The starting design is an antibody Fv set against a ComEA family DNA-binding protein from a Methylococcaceae bacterium. Every structure and outcome here reflects a computational prediction, not a laboratory measurement.

Target: MIKYFIFLLFFSITLHAEPININTSNATEVANALNGIGLKKANAIIDFREKNGPFSSLNELTRVKGIGQKTLNKNQHNINFANP

Starting design: VH: EVQLQESGPSLVKPSQTLSLTCSVTGDTDTDGLWSWIRKFPGNKLEYMGYIRYDGITFYHPSLKSRISITRDTSKNQYYLQLNSVTTEDTATYYCARGMPYYWGQGTSVTVSS VL: DIVLTQSPATLSVTPGDSVSLSCRASQSSSNNHHWYQQKSHESPRLLIKYANELASGIPSRFSGSGSGTDFTLSINSVETEDFGMYFCQQKNGWLVTFGGGTKLEIK

The two are predicted to dock like this:
């Protein structure tokens, strides 16, 4: 009984790779989490967010200089816009 | 250079609607975010909400039932409407742009009988 | 709800002193933490963004540091034009919170 309970608890705490929240993350976190997005592009994402407010959709990211549809497709599963 | 100027009544009675206008002069981008911020007596700041270039709004949860932020882009004007005011809404009201980088000069509003 | 606690509430100094102002957040924000100055009869202005980035046009005697929940604004050699209110701000997505402020005044 206790043996199976401990096994289930251990299994449930492994490997939850959460998407980054593009509206709360800083440039370093964005660059570390997203493929093909280095610090320069991550700073461009932050600058866009500062000017225009939080991103409202995934497609809005393509308005950021250096972020095209190809880069977006690579990363779409790792990005969310949830309000915290 | 972008300049922001608030205007509206300086005195409003309890239970009425406070309506303020932010007039924007200078070059305006096709992008942007405009927000309303107030400073209470005692120097406490509260971020009230914003309207984006695409018309999407956000309102502070404590104000969500009473606040409306709108715009008239043909006049370069942004509006705050706060319903059912009480004396606790007495504050200096600022409009602001961006992060904010630019703040208006502020307008003092007293809510009193 | 996020609470930003600034300390001290008032800091009295002589021009030329170096000072540090504290802001403690009840929750982390991934350094989406900013500092504003408001002088008497003026609008606020941005000093520091993202904990440690100096805003455009701000003198280098201002600096920011900290991470997580503990943030500091430092002024090296306070000048007479620096007296006034200082506010920290934190953004958690759409939610924006300001601290209660620190008044920097002449001793």
């Amino acid at each position: 009984m206790i043996k199976y309970f401990i096994f289930l608890l251990f299994f449930s705490i492994t490997l939850h790779a959460e998407p980054i929240n593009i509206n709360t993350s800083n440039a370093t976190e964005v660059a570390n989490a997203l493929n093909g997005i280095g610090l320069k592009k991550a700073n461009a994402i932050i600058d866009f967010r500062e000017k225009n407010g939080p991103f409202s959709s995934l497609n809005e990211l393509t308005r950021v200089k250096g972020i095209g549809q190809k880069t977006l497709n690579k990363n779409q599963h790792n990005i969310n816009f949830a309000n915290p | 250079e972008v300049q922001l100027q608030e205007s509206g009544p300086s005195l409003v009675k309890p239970s009425q609607t406070l309506s303020l206008t932010c007039s924007v002069t200078g070059d305006t981008d096709t992008d942007g975010l405009w927000s309303w911020i107030r400073k209470f007596p005692g120097n406490k700041l509260e971020y009230m909400g914003y309207i984006r270039y695409d018309g999407i709004t956000f309102y502070h949860p404590s104000l969500k039932s009473r606040i409306s932020i709108t715009r008239d882009t043909s006049k370069n004007q942004y509006y705050l409407q706060l319903n059912s005011v009480t004396t606790e809404d007495t504050a200096t009201y600022y409009c602001a742009r961006g992060m904010p980088y630019y703040w208006g000069q502020g307008t003092s509003v007293t809510v009193s009988s | 709800d996020i609470v930003l606690t600034q300390s001290p509430a008032t800091l009295s100094v002589t021009p030329g002193d170096s000072v540090s102002l504290s802001c403690r957040a009840s929750q982390s924000s991934s350094n989406n933490h900013h500092w504003y100055q408001q002088k008497s009869h003026e609008s606020p202005r941005l000093l520091i963004k993202y904990a440690n980035e100096l805003a455009s046009g701000i003198p280098s005697r201002f600096s920011g540091s900290g991470s997580g929940t503990d943030f500091t604004l430092s002024i090296n050699s306070v000048e007479t034009e620096d007296f006034g209110m200082y506010f920290c701000q934190q953004k958690n997505g759409w939610l924006v919170t300001f601290g209660g402020g620190t008044k920097l005044e002449i001793k």

Numbering is sequential along each chain. Heavy-chain CDR-H1 lies along target Lys51 to Gly53, and CDR-H2 reaches target Pro54, Glu60 and Arg63. Both chains meet target Glu50, while light-chain CDR-L3 touches the target's C-terminal tail. Each round edits the template, the best design so far.

## Round 1

What does heavy-chain p.Leu33Phe do in CDR-H1?

It is predicted to be advantageous and enters the template. Leucine rests on target Asn52 and Gly53, with a backbone hydrogen bond to Lys51. Phenylalanine loses that bond but lies against all three, so its broad ring probably covers this stretch better.

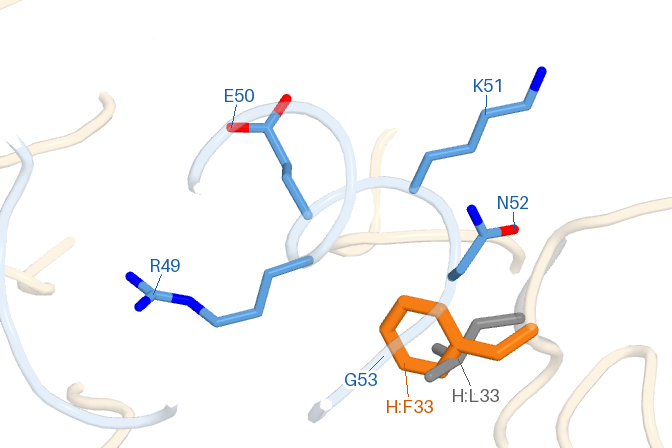
Heavy-chain p.Leu33Phe near target Lys51 to Gly53, with the old side chain gray, the new one orange and target residues blue. Dashes in these pictures mark polar contacts in a single prediction; a bond that most other predictions lack is treated as absent in the text.

## Round 2

How does light-chain p.Val96Trp fare in CDR-L3?

It is superior by the score and is kept. Valine has no stable contact, whereas tryptophan reaches target Pro54, and aromatic rings often pack well against proline. Heavy-chain Met99 also gains a backbone hydrogen bond to target Glu50.

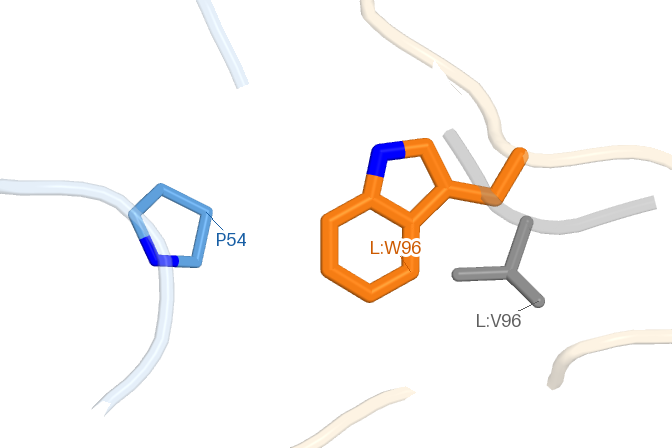
Light-chain p.Val96Trp with target Pro54.

## Round 3

What follows from heavy-chain p.Arg52Ser and p.Gly98Trp with light-chain p.Tyr50Glu?

The set is predicted to be severely damaging and is dropped. In the template, heavy-chain Arg52 pairs with target Glu60, heavy-chain Gly98 grazes target Glu50 and Lys51, and light-chain Tyr50 hydrogen-bonds to target Arg49 and Glu50. The variant cannot be placed reliably, so a lost salt bridge, crowding and charge repulsion are only possible causes.

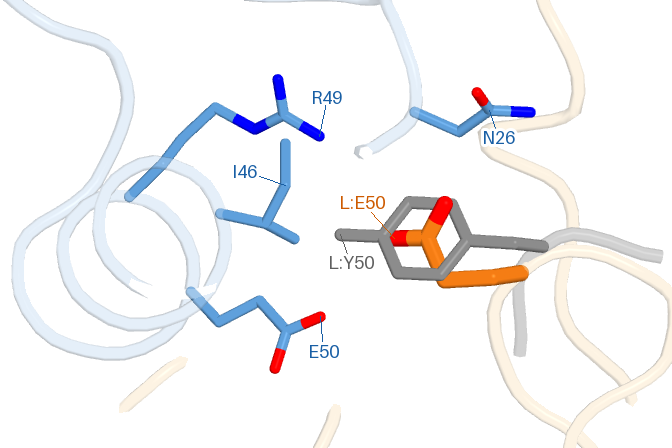
Light-chain p.Tyr50Glu, laid onto the earlier pose, with target Ile46, Arg49 and Glu50.

## Round 4

Does light-chain p.Trp94Leu make a difference?

It is predicted to be tolerated, with no real gain, so the template stands. Contact moves from target Pro84 to Asn83, suggesting that the tail does not need a large ring here.

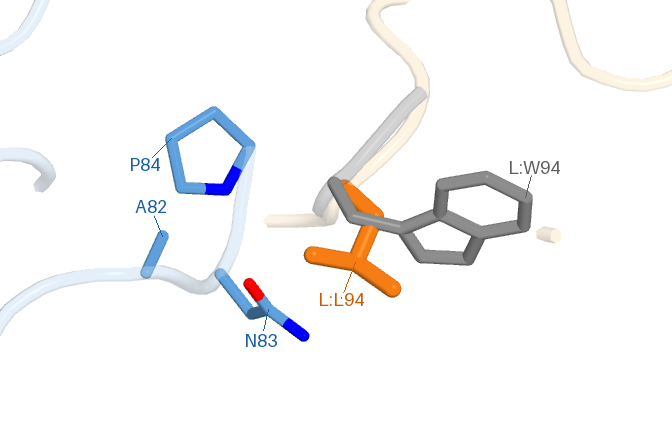
Light-chain p.Trp94Leu beside target Ala82 to Pro84.

## Round 5

What if light-chain p.Lys91Thr accompanies p.Trp94Leu?

The pair is computed to be favorable, and both edits carry forward. Light-chain position 91 only brushes target Thr24 before and after, and position 94 trades packing on target Pro84 for a slight touch on Asn83. Between them, light-chain Asn92 and Gly93 gain backbone hydrogen bonds to target Asn83. Since leucine alone is neutral, threonine may reposition the loop, by itself or with leucine.

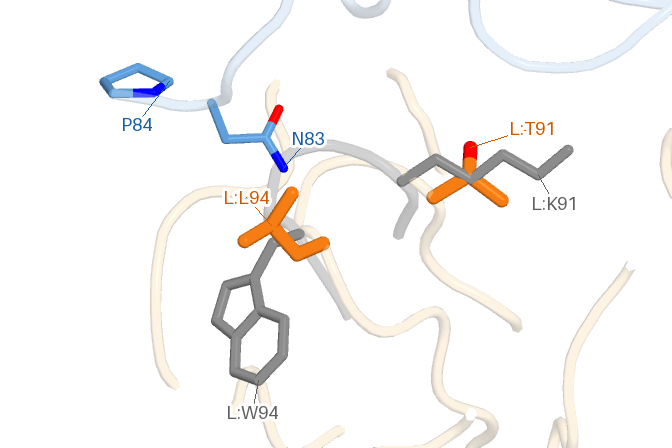
Light-chain p.Trp94Leu and p.Lys91Thr with target Asn83 and Pro84.

## Round 6

How does the same loop respond to light-chain p.Gly93Gln?

The variant is about level by the score and is not adopted. Both backbone bonds to target Asn83 disappear, and glutamine only grazes Pro84. Light-chain Leu94 settles against that proline, perhaps compensating.

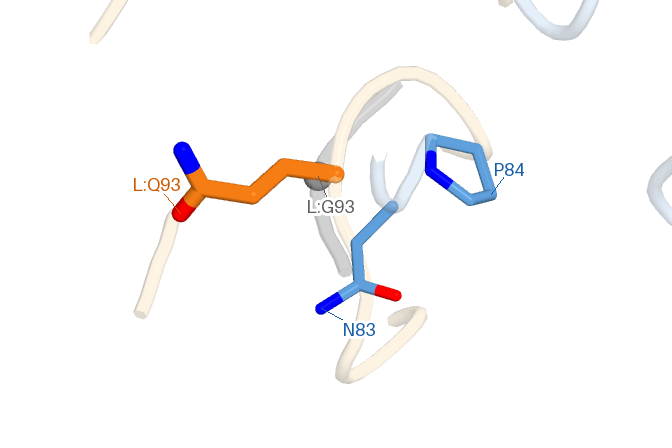
Light-chain p.Gly93Gln near target Asn83 and Pro84.

## Round 7

What comes of heavy-chain p.Asp29Tyr, p.Tyr50Leu and p.Tyr53Gln together?

The result is far inferior by the score and is discarded. The pose shifts, position 29 loses its salt bridge to target Lys51, and position 53 loses its hydrogen bonds to target Glu60 and Arg63. Position 50 still meets target Pro54. The lost polar contacts may matter, but no single edit can be blamed.

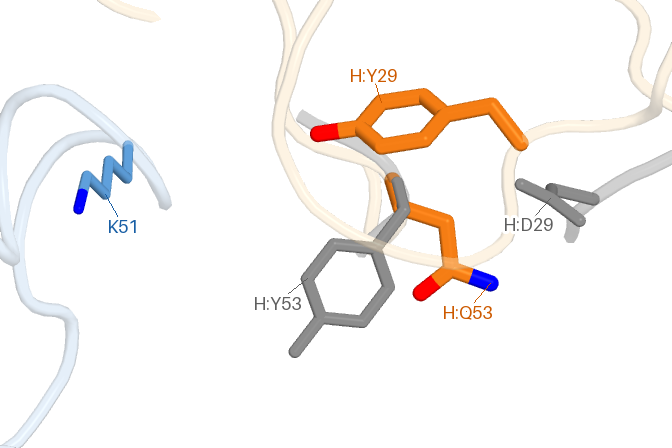
Heavy-chain p.Tyr53Gln and p.Asp29Tyr with target Lys51, the old binder laid onto the new pose.

## Round 8

What is the effect of heavy-chain p.Tyr53Lys alone?

It is computed to be strongly unfavorable, leaving the template unchanged. Tyrosine lies against target Asn52 and Arg63 and hydrogen-bonds to Glu60 and Arg63. Lysine could in principle pair with the glutamate, yet finds no lasting contact. A flexible cation apparently cannot replace the ring and hydroxyl.

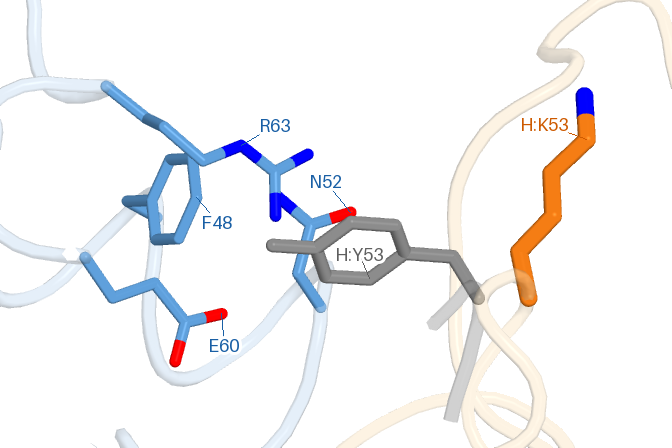
Heavy-chain p.Tyr53Lys with target Asn52, Glu60 and Arg63.

## Round 9

Back in CDR-L3, how does light-chain p.Asn92Leu compare?

Predicted to be highly damaging, it is rejected. Leucine leans on target Thr24, and the loop's backbone bonds to target Asn83 vanish. Round 6 loses those bonds without penalty, so the contacts do not fully explain this drop.

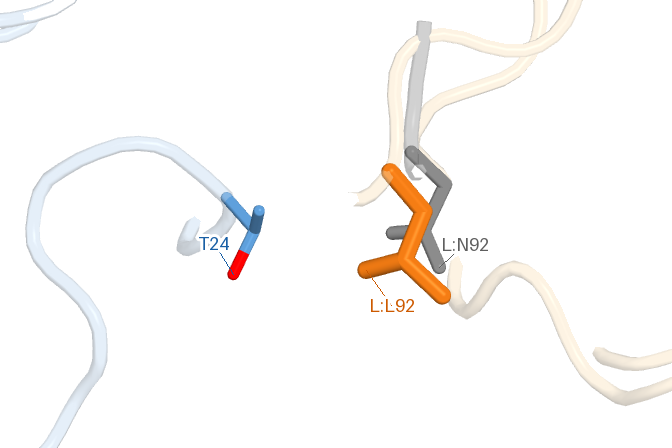
Light-chain p.Asn92Leu beside target Thr24.

## Round 10

What happens with heavy-chain p.Arg52Asn in CDR-H2?

By the score it is greatly inferior, and the template stays. Arginine forms a salt bridge with target Glu60 and a hydrogen bond to the Pro54 backbone. Asparagine merely skims target Asn52, probably lacking the necessary reach and charge. A new salt bridge from heavy-chain Asp54 to target Arg63 does not make up the loss.

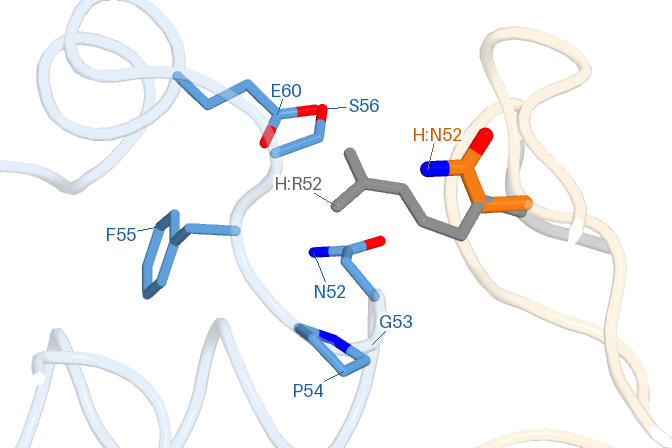
Heavy-chain p.Arg52Asn with target Asn52, Pro54 and Glu60.

## Round 11

Where do heavy-chain p.Tyr53Leu and p.Tyr101Phe lead when joined by light-chain p.Leu94Gln?

The combination is computed to be unfavorable and is set aside. Heavy-chain position 53 lets go of target Asn52, Glu60 and Arg63, and position 101 loses its faint touch on target Glu50. Light-chain Gln94 rests on target Pro84, where leucine only grazed Asn83. The first loss looks the most serious, though this round does not isolate it.

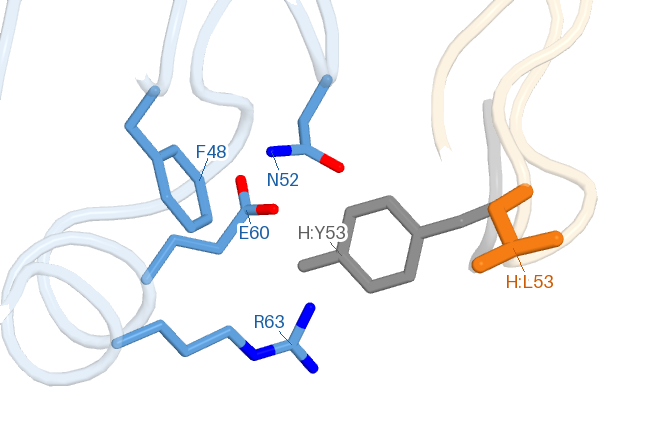
Heavy-chain p.Tyr53Leu near target Asn52, Glu60 and Arg63.

## Round 12

How do heavy-chain p.Asp31Thr, p.Tyr50Trp and p.Arg97Asp perform?

Together they are predicted to be very damaging, and none is kept. Threonine gives up aspartate's salt bridge to target Lys51 and hydrogen bond to Asn52. Tryptophan keeps target Pro54 and adds Pro84, while replacing arginine removes a like charge near target Lys51. The losses may outweigh these apparent benefits, but the effects cannot be separated.

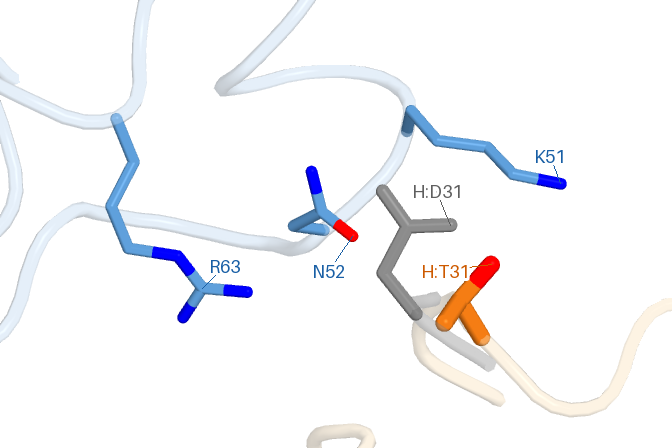
Heavy-chain p.Asp31Thr with target Lys51, Asn52 and Arg63.

## Round 13

What does heavy-chain p.Tyr53Leu do by itself?

It is far inferior by the score, so tyrosine remains. Leucine holds none of the contacts with target Asn52, Glu60 or Arg63, suggesting that hydrophobic bulk is insufficient. The companion edits in round 11 may have softened this loss.

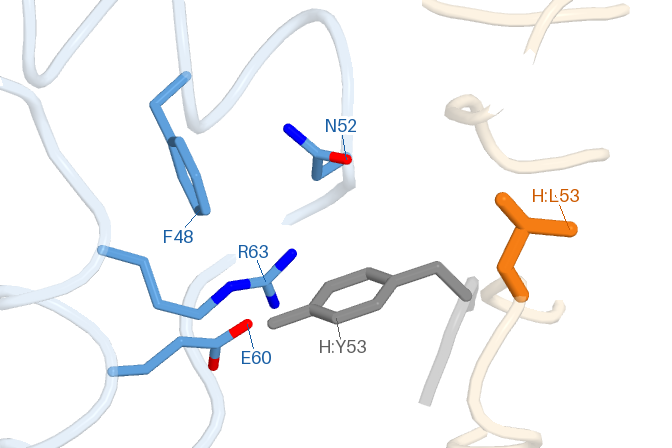
Heavy-chain p.Tyr53Leu with target Phe48, Asn52, Glu60 and Arg63.

## Round 14

What results from pairing heavy-chain p.Asp31Gly with p.Tyr53Gly?

This pair is computed to be sharply unfavorable and goes no further. Without side chains, position 31 releases target Lys51 and Asn52, and position 53 releases target Asn52, Glu60 and Arg63. Glycine may also loosen both loops.

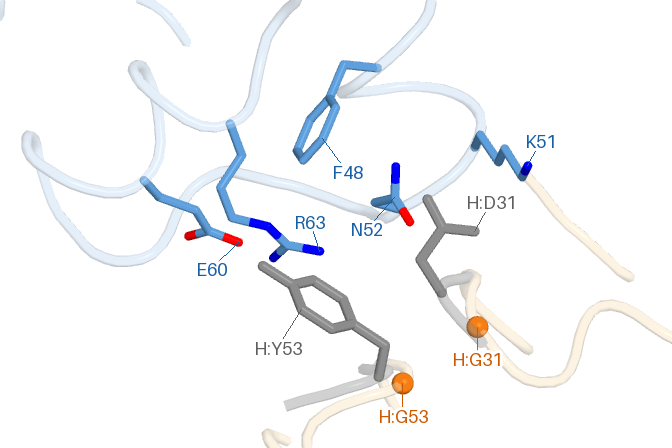
Heavy-chain p.Tyr53Gly and p.Asp31Gly with target Lys51, Asn52, Glu60 and Arg63.

## Round 15

How does an acid fare, as in heavy-chain p.Tyr53Glu?

The edit is predicted to be severely damaging and is dropped. Glutamate keeps none of tyrosine's contacts and forms no stable pair with target Arg63. Nearby target Glu60 might repel it, but lysine and leucine also fail here, so the missing phenol group is the likelier common cause.

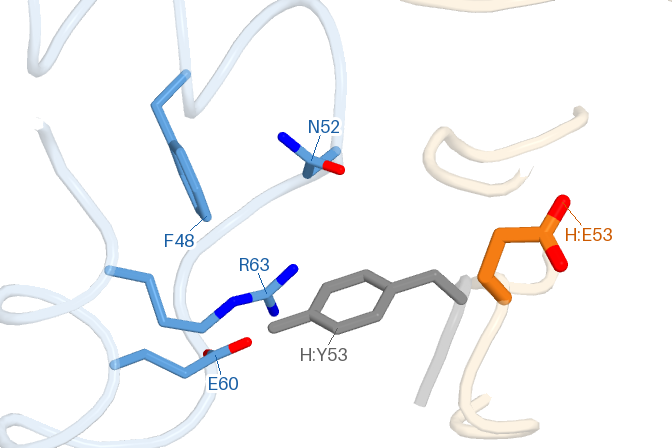
Heavy-chain p.Tyr53Glu beside target Asn52, Glu60 and Arg63.

## Round 16

What about heavy-chain p.Arg52Lys and p.Pro100Leu with light-chain p.His33Leu?

The trio is predicted to be advantageous and joins the template. Lysine preserves arginine's salt bridge to target Glu60 and its hydrogen bond to the Pro54 backbone. The other two positions have no consistent target contact before or after. The contacts therefore leave the gain unexplained, and no one edit earns the credit.

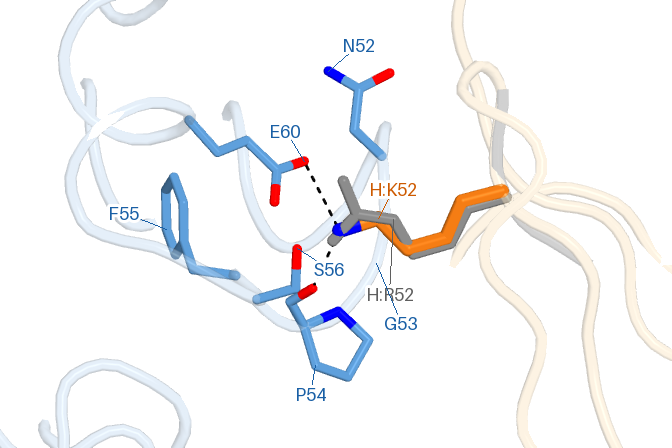
Heavy-chain p.Arg52Lys with target Pro54 and Glu60.

## What the predictions favor

The best design comes from round 16 and is far superior to the start by the score, with a confidently modelled interface. It carries heavy-chain p.Leu33Phe, p.Arg52Lys and p.Pro100Leu, and light-chain p.His33Leu, p.Lys91Thr, p.Trp94Leu and p.Val96Trp.

Final design: VH: EVQLQESGPSLVKPSQTLSLTCSVTGDTDTDGFWSWIRKFPGNKLEYMGYIKYDGITFYHPSLKSRISITRDTSKNQYYLQLNSVTTEDTATYYCARGMLYYWGQGTSVTVSS VL: DIVLTQSPATLSVTPGDSVSLSCRASQSSSNNLHWYQQKSHESPRLLIKYANELASGIPSRFSGSGSGTDFTLSINSVETEDFGMYFCQQTNGLLWTFGGGTKLEIK

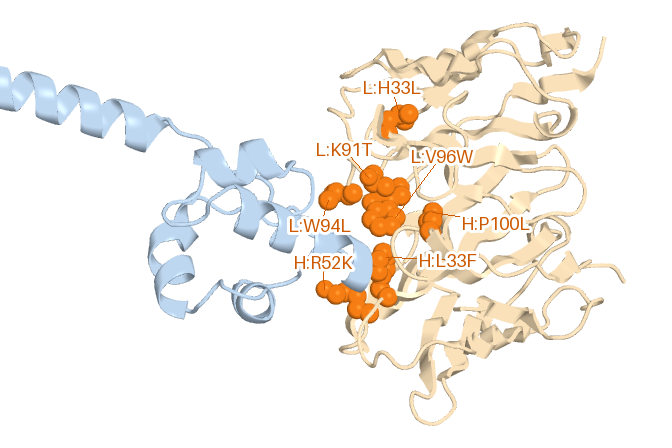
The whole final complex, with the target pale blue, the binder pale orange and side chains that differ from the start as orange spheres.

The clearest predicted preferences lie in heavy-chain CDR-H2: tyrosine at 53 against target Asn52, Glu60 and Arg63, and a long cation at 52 linking target Glu60 and the Pro54 backbone. Aromatic rings are favored at heavy-chain 33 and light-chain 96, covering target Lys51 to Pro54.

Heavy-chain Asp29 and Asp31 complement target Lys51, while light-chain Lys49 and Tyr50 and heavy-chain Met99 and Tyr101 surround target Glu50, though none of these is tested alone. Near the target's tail, light-chain positions 93 and 94 accept some change.

The predictions argue against leucine at light-chain 92, a short neutral side chain at heavy-chain 52, and every replacement tried for heavy-chain Tyr53.